Client: The target is small ribosomal subunit protein eS24 from a Candidatus Bathyarchaeota archaeon.

Target sequence: MSVLKCQVMNERVNPLLGRREVEFIVHHKNAGTPSRYSIREYFSLNFNVPLEQVYVYSIDTRFGCGISRGIVHIYDTNDVAAKIVPTHIKIRNLKPDERKKYIEEIKRKNFKGKKS

Starting nanobody sequence: QVQLVESGGGSVQAGGSLRLSCAASGKTSRIKRYGWFRQAPGKEREGVAALNVDSGATYYADSVKGRFTVSLDNAKNTVYLQMNSLKPEDTALYYCAASRGPRPSSVDDYFFVYWGQGTQVTVSA

This is the structural model for those sequences.
Amino acid sequence: MSVLKCQVMNERVNPLLGRREVEFIVHHKNAGTPSRYSIREYFSLNFNVPLEQVYVYSIDTRFGCGISRGIVHIYDTNDVAAKIVPTHIKIRNLKPDERKKYIEEIKRKNFKGKKS
Amino acid sequence: QVQLVESGGGSVQAGGSLRLSCAASGKTSRIKRYGWFRQAPGKEREGVAALNVDSGATYYADSVKGRFTVSLDNAKNTVYLQMNSLKPEDTALYYCAASRGPRPSSVDDYFFVYWGQGTQVTVSA
Repeated sequence: MSVLKCQVMNERVNPLLGRREVEFIVHHKNAGTPSRYSIREYFSLNFNVPLEQVYVYSIDTRFGCGISRGIVHIYDTNDVAAKIVPTHIKIRNLKPDERKKYIEEIKRKNFKGKKS
Repeated sequence: QVQLVESGGGSVQAGGSLRLSCAASGKTSRIKRYGWFRQAPGKEREGVAALNVDSGATYYADSVKGRFTVSLDNAKNTVYLQMNSLKPEDTALYYCAASRGPRPSSVDDYFFVYWGQGTQVTVSA
């Protein structure tokens, strides 16, 4: 049903952080805003880079237009990405299933703490 | 930093010919394929032709086979679309696009990351 149609608007190399910073737009005809994970897969595929080096940092959907704009960072290596990418970005970039499991585990730990 | 700029669009009578150009600039060394796409009002954007930069292999939609020819001038980083025997149904906004990946040679726009702004082609009956 939905077809993810991305295009690159701007690219900048940040050699200090070992990454390429890409501004993109995505057209999502007849569908809602695409997941960060699906955009990660798109850029991993099209830039021929392992998925663990690709992180969507932001995505913003214009109301009523079926167009989203965002920023993706593509790291030179997995090691650099692991060191630089903040935890909250890593979590947002998980598969929906994995993100749900992580959130439920945090809630379980918080509930356990309240019992005392 | 890849930029694609189309030119050569215009109006022509059915049976006529047009040649579209797409000048590529910036870091073009990463480009593996060029493609031409078109979008008529109220329709989905569709792939028209593609060219693999390394092999020179070409790919055409069935609706344009035998009428359209895609070619590349590597020295100028310019891709051409020669359109012959034009029909009113060829009327559309034509886009040049570029791919970085070694993915299949289809004209699926999912595999194209750089896009031009388009040039209008209008074919009168």

Consultant: The structures and binding effects described here may be plausible, but all are computed and none is measured.

Client: Numbering each chain sequentially, the first mutant is Pro104→Tyr in the binder's CDR3, where the proline makes no steady target contact. Is that likely to harm binding?

Consultant: Yes, a large loss is predicted, with no reliable bound structure. Contacts don't explain this, but proline restricts the backbone, so it may hold the loop in a useful shape.

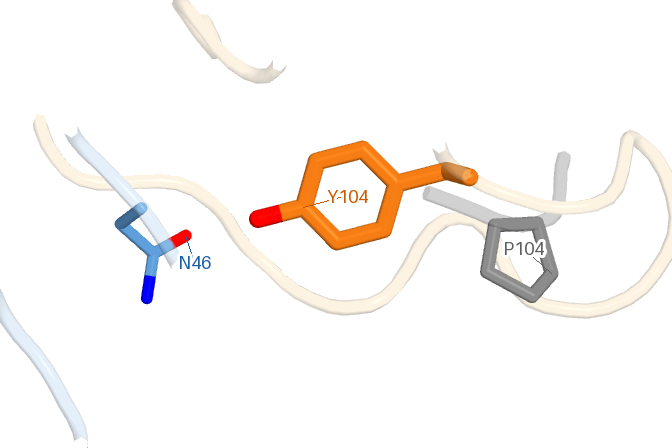
Pro104→Tyr overlaid on the earlier pose near target Asn46, with the old side chain gray, the new one orange and target residues blue. These views use one predicted model apiece and draw its polar contacts as dashes; the text follows the consensus of the predictions, so the two can differ.

Client: The binder's Tyr114, in CDR3, lies against target Val8 and Glu11 and hydrogen-bonds to Glu11. If the starting design acquires Tyr114→His, which way does binding move?

Consultant: Sharply downward, most likely, and the mutant cannot be placed with confidence. Histidine is shorter and more polar, so it probably cannot both cover Val8 and reach Glu11.

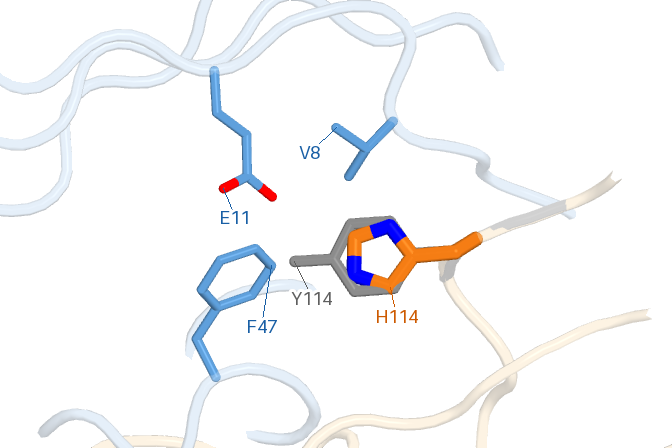
Tyr114→His overlaid on the earlier pose, with target Val8, Glu11 and Phe47.

Client: Also in CDR3, Arg100 touches target Phe47, and Phe111 touches Leu45. Tyr110 rests on target Leu4, Tyr42 and Leu45, its backbone hydrogen-bonding to Tyr42 and Asn46. With Arg100→Ile, Tyr110→Leu and Phe111→Thr together, would binding get stronger?

Consultant: No, it is predicted to weaken greatly, leaving no dependable pose. Removing two rings from a largely hydrophobic patch is a plausible cause, but this mutant cannot separate the three replacements.

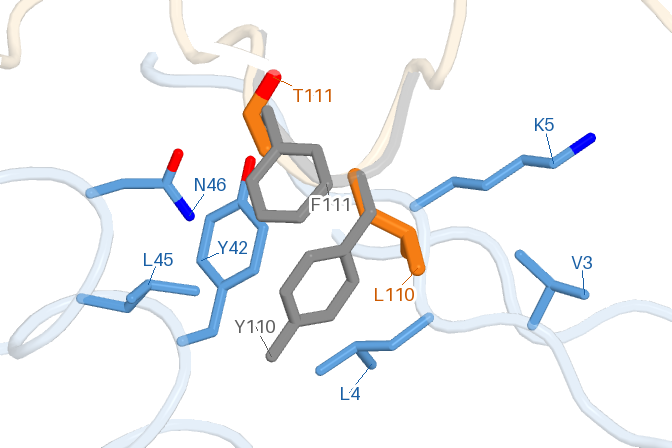
Tyr110→Leu and Phe111→Thr overlaid on the earlier pose, with target residues including Leu4, Tyr42 and Leu45.

Client: Take Phe111→Leu alone, replacing the binder's ring against target Leu45. Is it likely to be harmful?

Consultant: Yes, likely very harmful, and the binding arrangement becomes uncertain. Leucine is still hydrophobic, which suggests that the ring's size or flat shape matters, either against Leu45 or in supporting the loop.

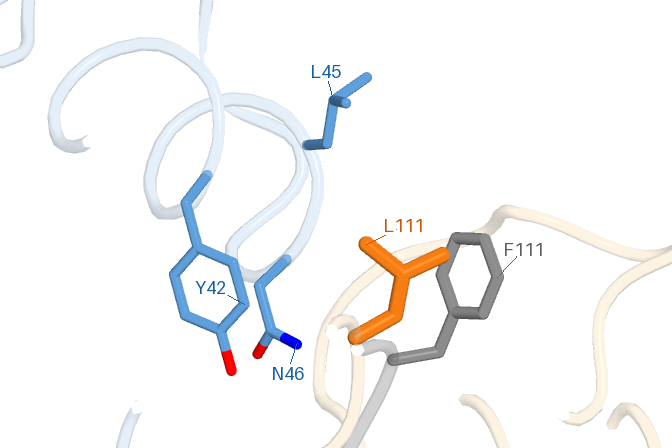
Phe111→Leu, with target Tyr42, Leu45 and Asn46.

Client: And Tyr110→Leu alone, where the tyrosine spans target Leu4, Tyr42 and Leu45? Which direction would binding take?

Consultant: Steeply downward in the prediction, again without a trustworthy pose. Leucine is probably too small to bridge the loop holding Leu4 and the helix holding Tyr42 and Leu45. Either leucine replacement is thus enough for a large predicted loss.

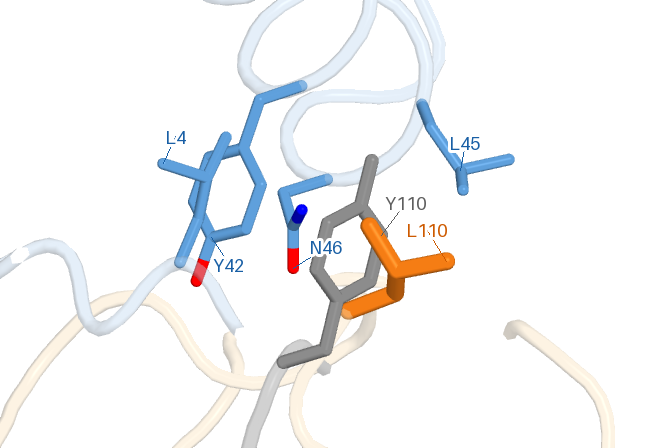
Tyr110→Leu, with target Leu4, Tyr42, Leu45 and Asn46.

Client: CDR3's Arg103 touches target Leu45, as Tyr110 and Phe111 do. If the binder carried Arg103→Trp, Tyr110→Val and Phe111→Asn, would it bind more strongly?

Consultant: No, it is expected to bind far more weakly, and no convincing complex emerges. Losing both rings probably outweighs anything tryptophan offers, though its own effect is unknown. The starting design remains the best design so far.

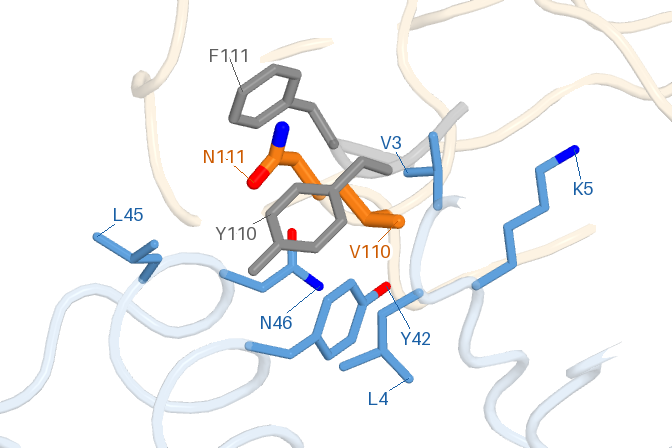
Tyr110→Val and Phe111→Asn, with target residues including Leu4, Tyr42, Leu45 and Asn46.

Client: Asp109 in CDR3 lies against Lys5, on a target strand, and forms a salt bridge with it. Is Asp109→Glu likely to hurt?

Consultant: No, it is likely beneficial, and Glu109 is carried forward. It only grazes Lys5 and the salt bridge disappears, so the contacts don't explain the gain. Perhaps the longer side chain lets the loop settle more comfortably while keeping a negative charge near the lysine.

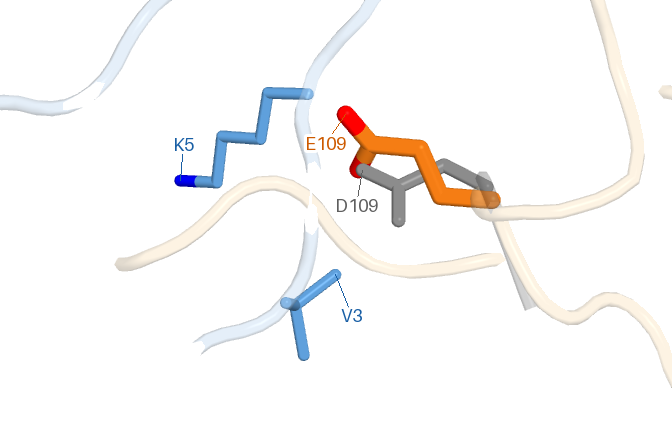
Asp109→Glu, with target Val3 and Lys5.

Client: In that design, Tyr110 still covers target Leu4, Tyr42 and Leu45, with a backbone hydrogen bond to Asn46. Suppose it acquires Tyr110→Ile. Where does binding go?

Consultant: Downward, most likely. Ile110 keeps the backbone bond and the Tyr42 contact but loses Leu4 and Leu45, supporting the idea that tyrosine's reach matters. The drop is milder than with leucine, although that mutant lacked Glu109, so the two aren't directly comparable.

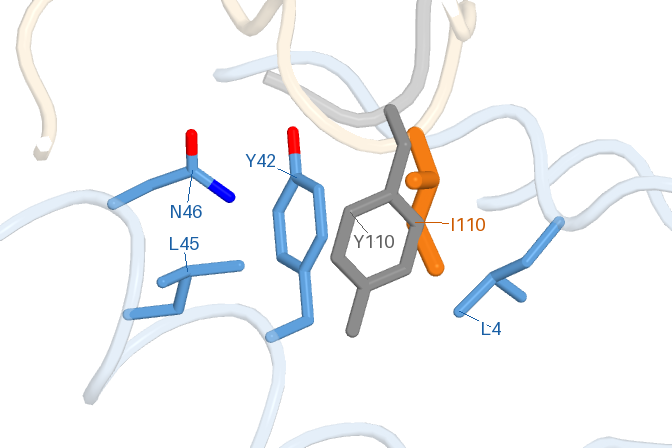
Tyr110→Ile, with target Leu4, Tyr42, Leu45 and Asn46.

Client: CDR3's Pro102 has no lasting target contact, Phe111 meets Leu45, and Tyr114 meets Val8 and Glu11. Would Pro102→Ile, Phe111→Tyr and Tyr114→Arg together strengthen binding?

Consultant: No, the prediction is much weaker binding, with no clear placement. Arginine might seem a good partner for Glu11, but it lacks the ring that covers Val8. Losing the proline could also loosen the loop, so no single replacement can be blamed.

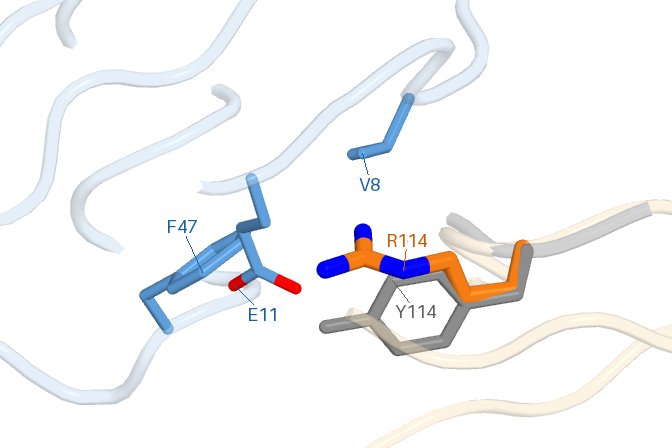
Tyr114→Arg overlaid on the earlier pose, with target Val8, Glu11 and Phe47.

Client: In the best design so far, Arg100 touches target Phe47 and forms a salt bridge with Glu11, but sits near the target's positively charged Arg20. Is Arg100→Leu likely to be harmful?

Consultant: No, it is predicted to help, and Leu100 is kept alongside Glu109. It retains the Phe47 contact while giving up the salt bridge, and the binder's Gln1 loses contact with target Asn10. A neutral, hydrophobic side chain probably suits Phe47 and relieves the repulsion from Arg20.

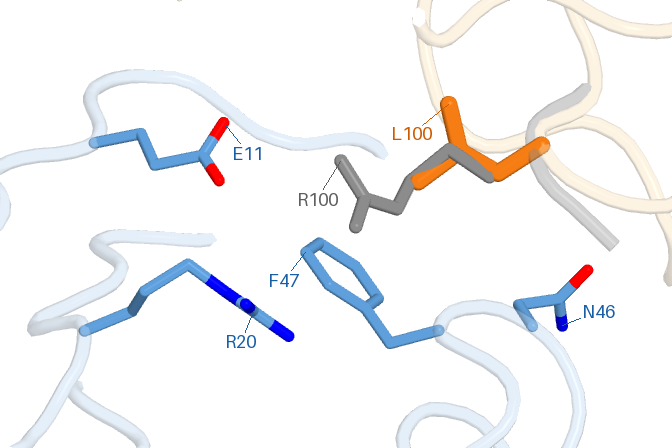
Arg100→Leu, with target Glu11, Arg20, Asn46 and Phe47.

Client: If this design acquires just Phe111→Tyr, at the ring touching target Leu45, which way does binding move?

Consultant: Probably nowhere, so Phe111 stays. Tyr111 still rests on Leu45, consistent with the ring being what matters. Elsewhere, the binder's Ser99 and Leu100 gain hydrogen bonds to target Asn46, and Gln1 gains one to Glu11, while Arg30 loses its salt bridge with Glu11.

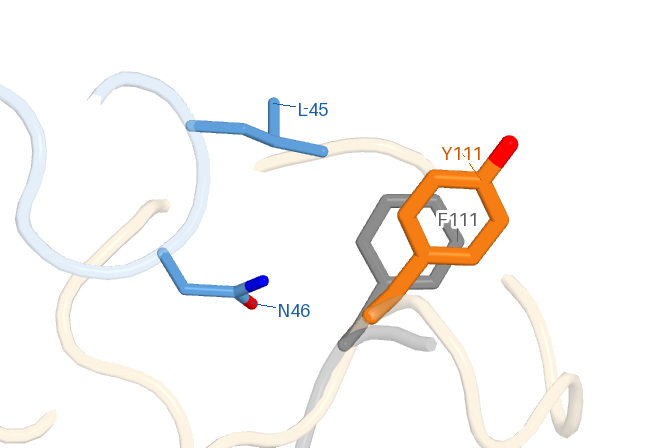
Phe111→Tyr, with target Leu45 and Asn46.

Client: Ser99, Gly101 and Asp108, all in CDR3, have no steady hold on the target. With Ser99→Thr, Gly101→Asn and Asp108→Ser, would binding get stronger?

Consultant: Yes, it is predicted to strengthen, and all three are carried forward. Thr99 hydrogen-bonds to the side chain and backbone of target Asn46. Asn101 nestles against Leu45, Asn46 and Asn48, hydrogen-bonding to Leu45's backbone and, through its own backbone, to Asn46's. Ser108 just brushes Val3.

The backbones of the binder's Leu100 and Phe112 also gain bonds to Asn46, and Val113 reaches target Phe43. Small polar side chains plausibly suit the exposed backbone groups at this end of the helix, but the credit belongs to the three replacements as a set.

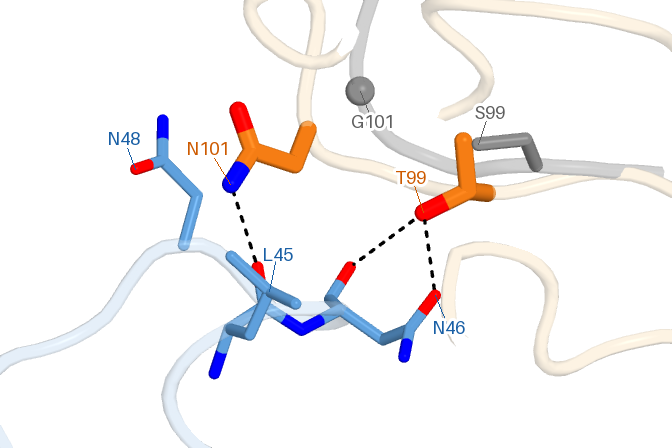
Gly101→Asn and Ser99→Thr, with target Leu45, Asn46 and Asn48.

Client: CDR3's Phe112 now hydrogen-bonds through its backbone to target Tyr42 and Asn46. Is Phe112→Met likely to harm binding?

Consultant: Yes, likely harmful. Met112 keeps both bonds, so target contacts don't account for the loss. The ring may brace the loop within the nanobody better than a flexible methionine can.

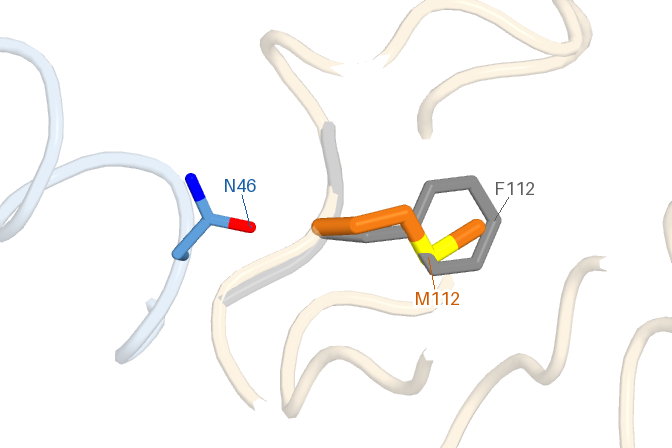
Phe112→Met, with target Asn46.

Client: Phe111 still lies on target Leu45. If the best design so far, now with Thr99, Asn101 and Ser108, acquires Phe111→Tyr, where does binding go?

Consultant: It most likely stays flat, and phenylalanine is retained. Tyr111 makes the same Leu45 contact, so in both backgrounds the added hydroxyl appears tolerated but brings no advantage.

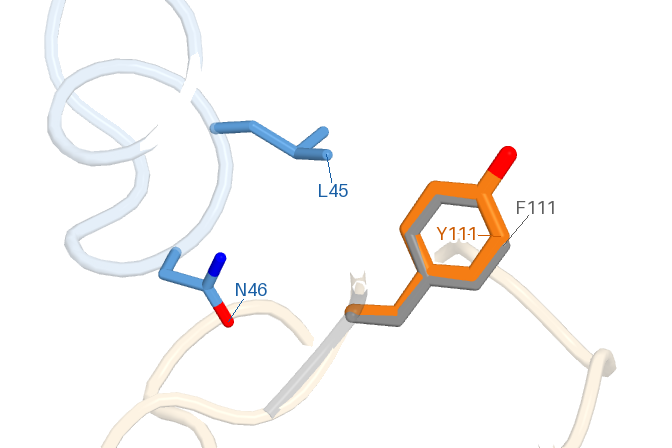
Phe111→Tyr, with target Leu45 and Asn46.

Client: Asp54, in the binder's CDR2, makes no regular contact with the target. Would Asp54→Glu make binding stronger?

Consultant: No, predicted binding stays about the same, and the replacement is not kept. Glu54 finds no partner either, so the extra length probably has nothing to reach.

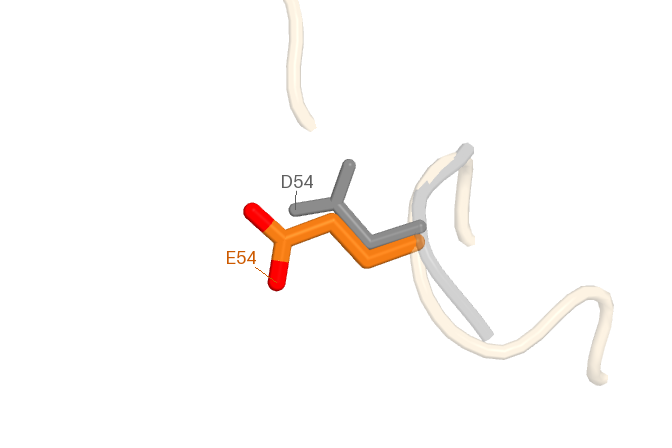
Asp54→Glu, with no target residue close enough to draw.

Client: Ala57, also in CDR2, is likewise out of steady contact. Is Ala57→Ser likely to be harmful?

Consultant: No, it is likely neutral, and alanine stays. Ser57 doesn't engage the target, and a small added hydroxyl away from the interface presumably changes little.

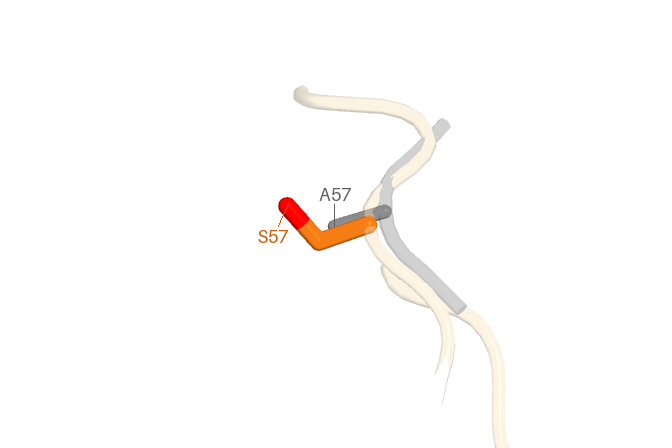
Ala57→Ser, with no target residue near enough to show.

Client: Tyr114 still touches target Val8 and Glu11 and hydrogen-bonds to Glu11. If the best design so far acquires Tyr114→His, which direction does binding move?

Consultant: Far downward, most likely, with no reliable pose, just as in the starting design. The gains elsewhere apparently cannot make up for losing tyrosine's ring and hydroxyl here.

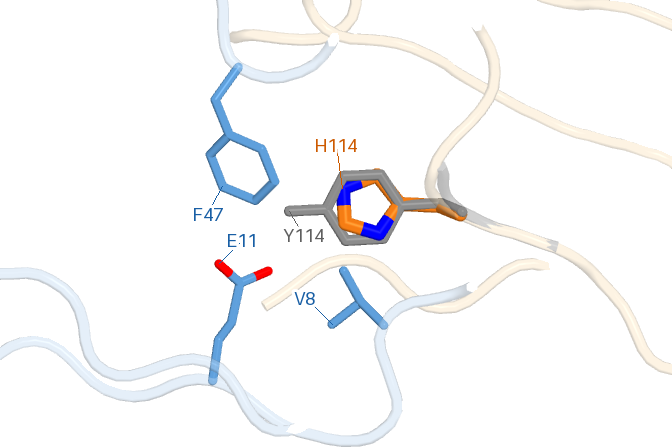
Tyr114→His overlaid on the earlier pose, with target Val8, Glu11 and Phe47.

Client: Which design comes out best overall?

Consultant: The one carrying Ser99→Thr, Arg100→Leu, Gly101→Asn, Asp108→Ser and Asp109→Glu. It is predicted to bind far better than the start, and its interface is modelled with confidence.

Final sequence: QVQLVESGGGSVQAGGSLRLSCAASGKTSRIKRYGWFRQAPGKEREGVAALNVDSGATYYADSVKGRFTVSLDNAKNTVYLQMNSLKPEDTALYYCAATLNPRPSSVSEYFFVYWGQGTQVTVSA

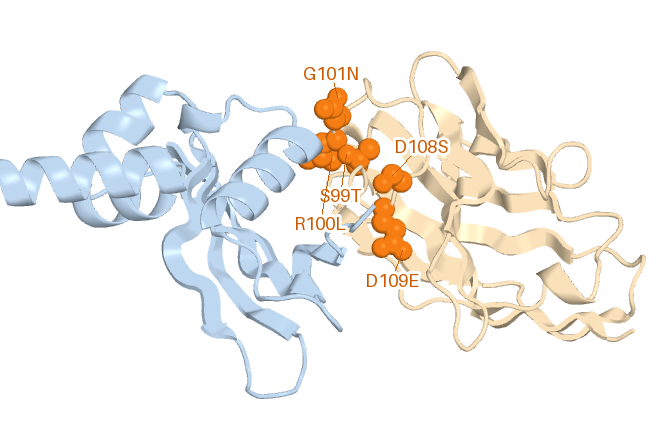
The whole final complex, with the target pale blue, the binder pale orange and the side chains that differ from the start as orange spheres.

Client: What does this target want from a binder?

Consultant: The predictions favor a CDR3 that covers the target's helix from Tyr42 to Phe47 and the neighbouring strand around Val8. Aromatic binder residues are central: tyrosine at 110 to span Leu4, Tyr42 and Leu45, phenylalanine or tyrosine at 111 against Leu45, and tyrosine at 114 for Val8 and Glu11. Val113 pairs its backbone with Val8 and leans on the helix, though it is never varied.

At the end of the helix, they favor leucine at binder position 100 against Phe47, flanked by Thr99 and Asn101 hydrogen-bonding around Asn46, a pair tested only together with Ser108. Near target Lys5, glutamate at 109 does better than aspartate.

They argue against aliphatic replacements at 110 or 111, histidine at 114, and arginine at 100 close to target Arg20. Pro104 and Phe112 are best kept even though their side chains make no steady target contact, probably because they shape the loop. The two CDR2 replacements offer nothing, and a salt bridge is not automatically worth preserving, since two of the predicted gains come with giving one up.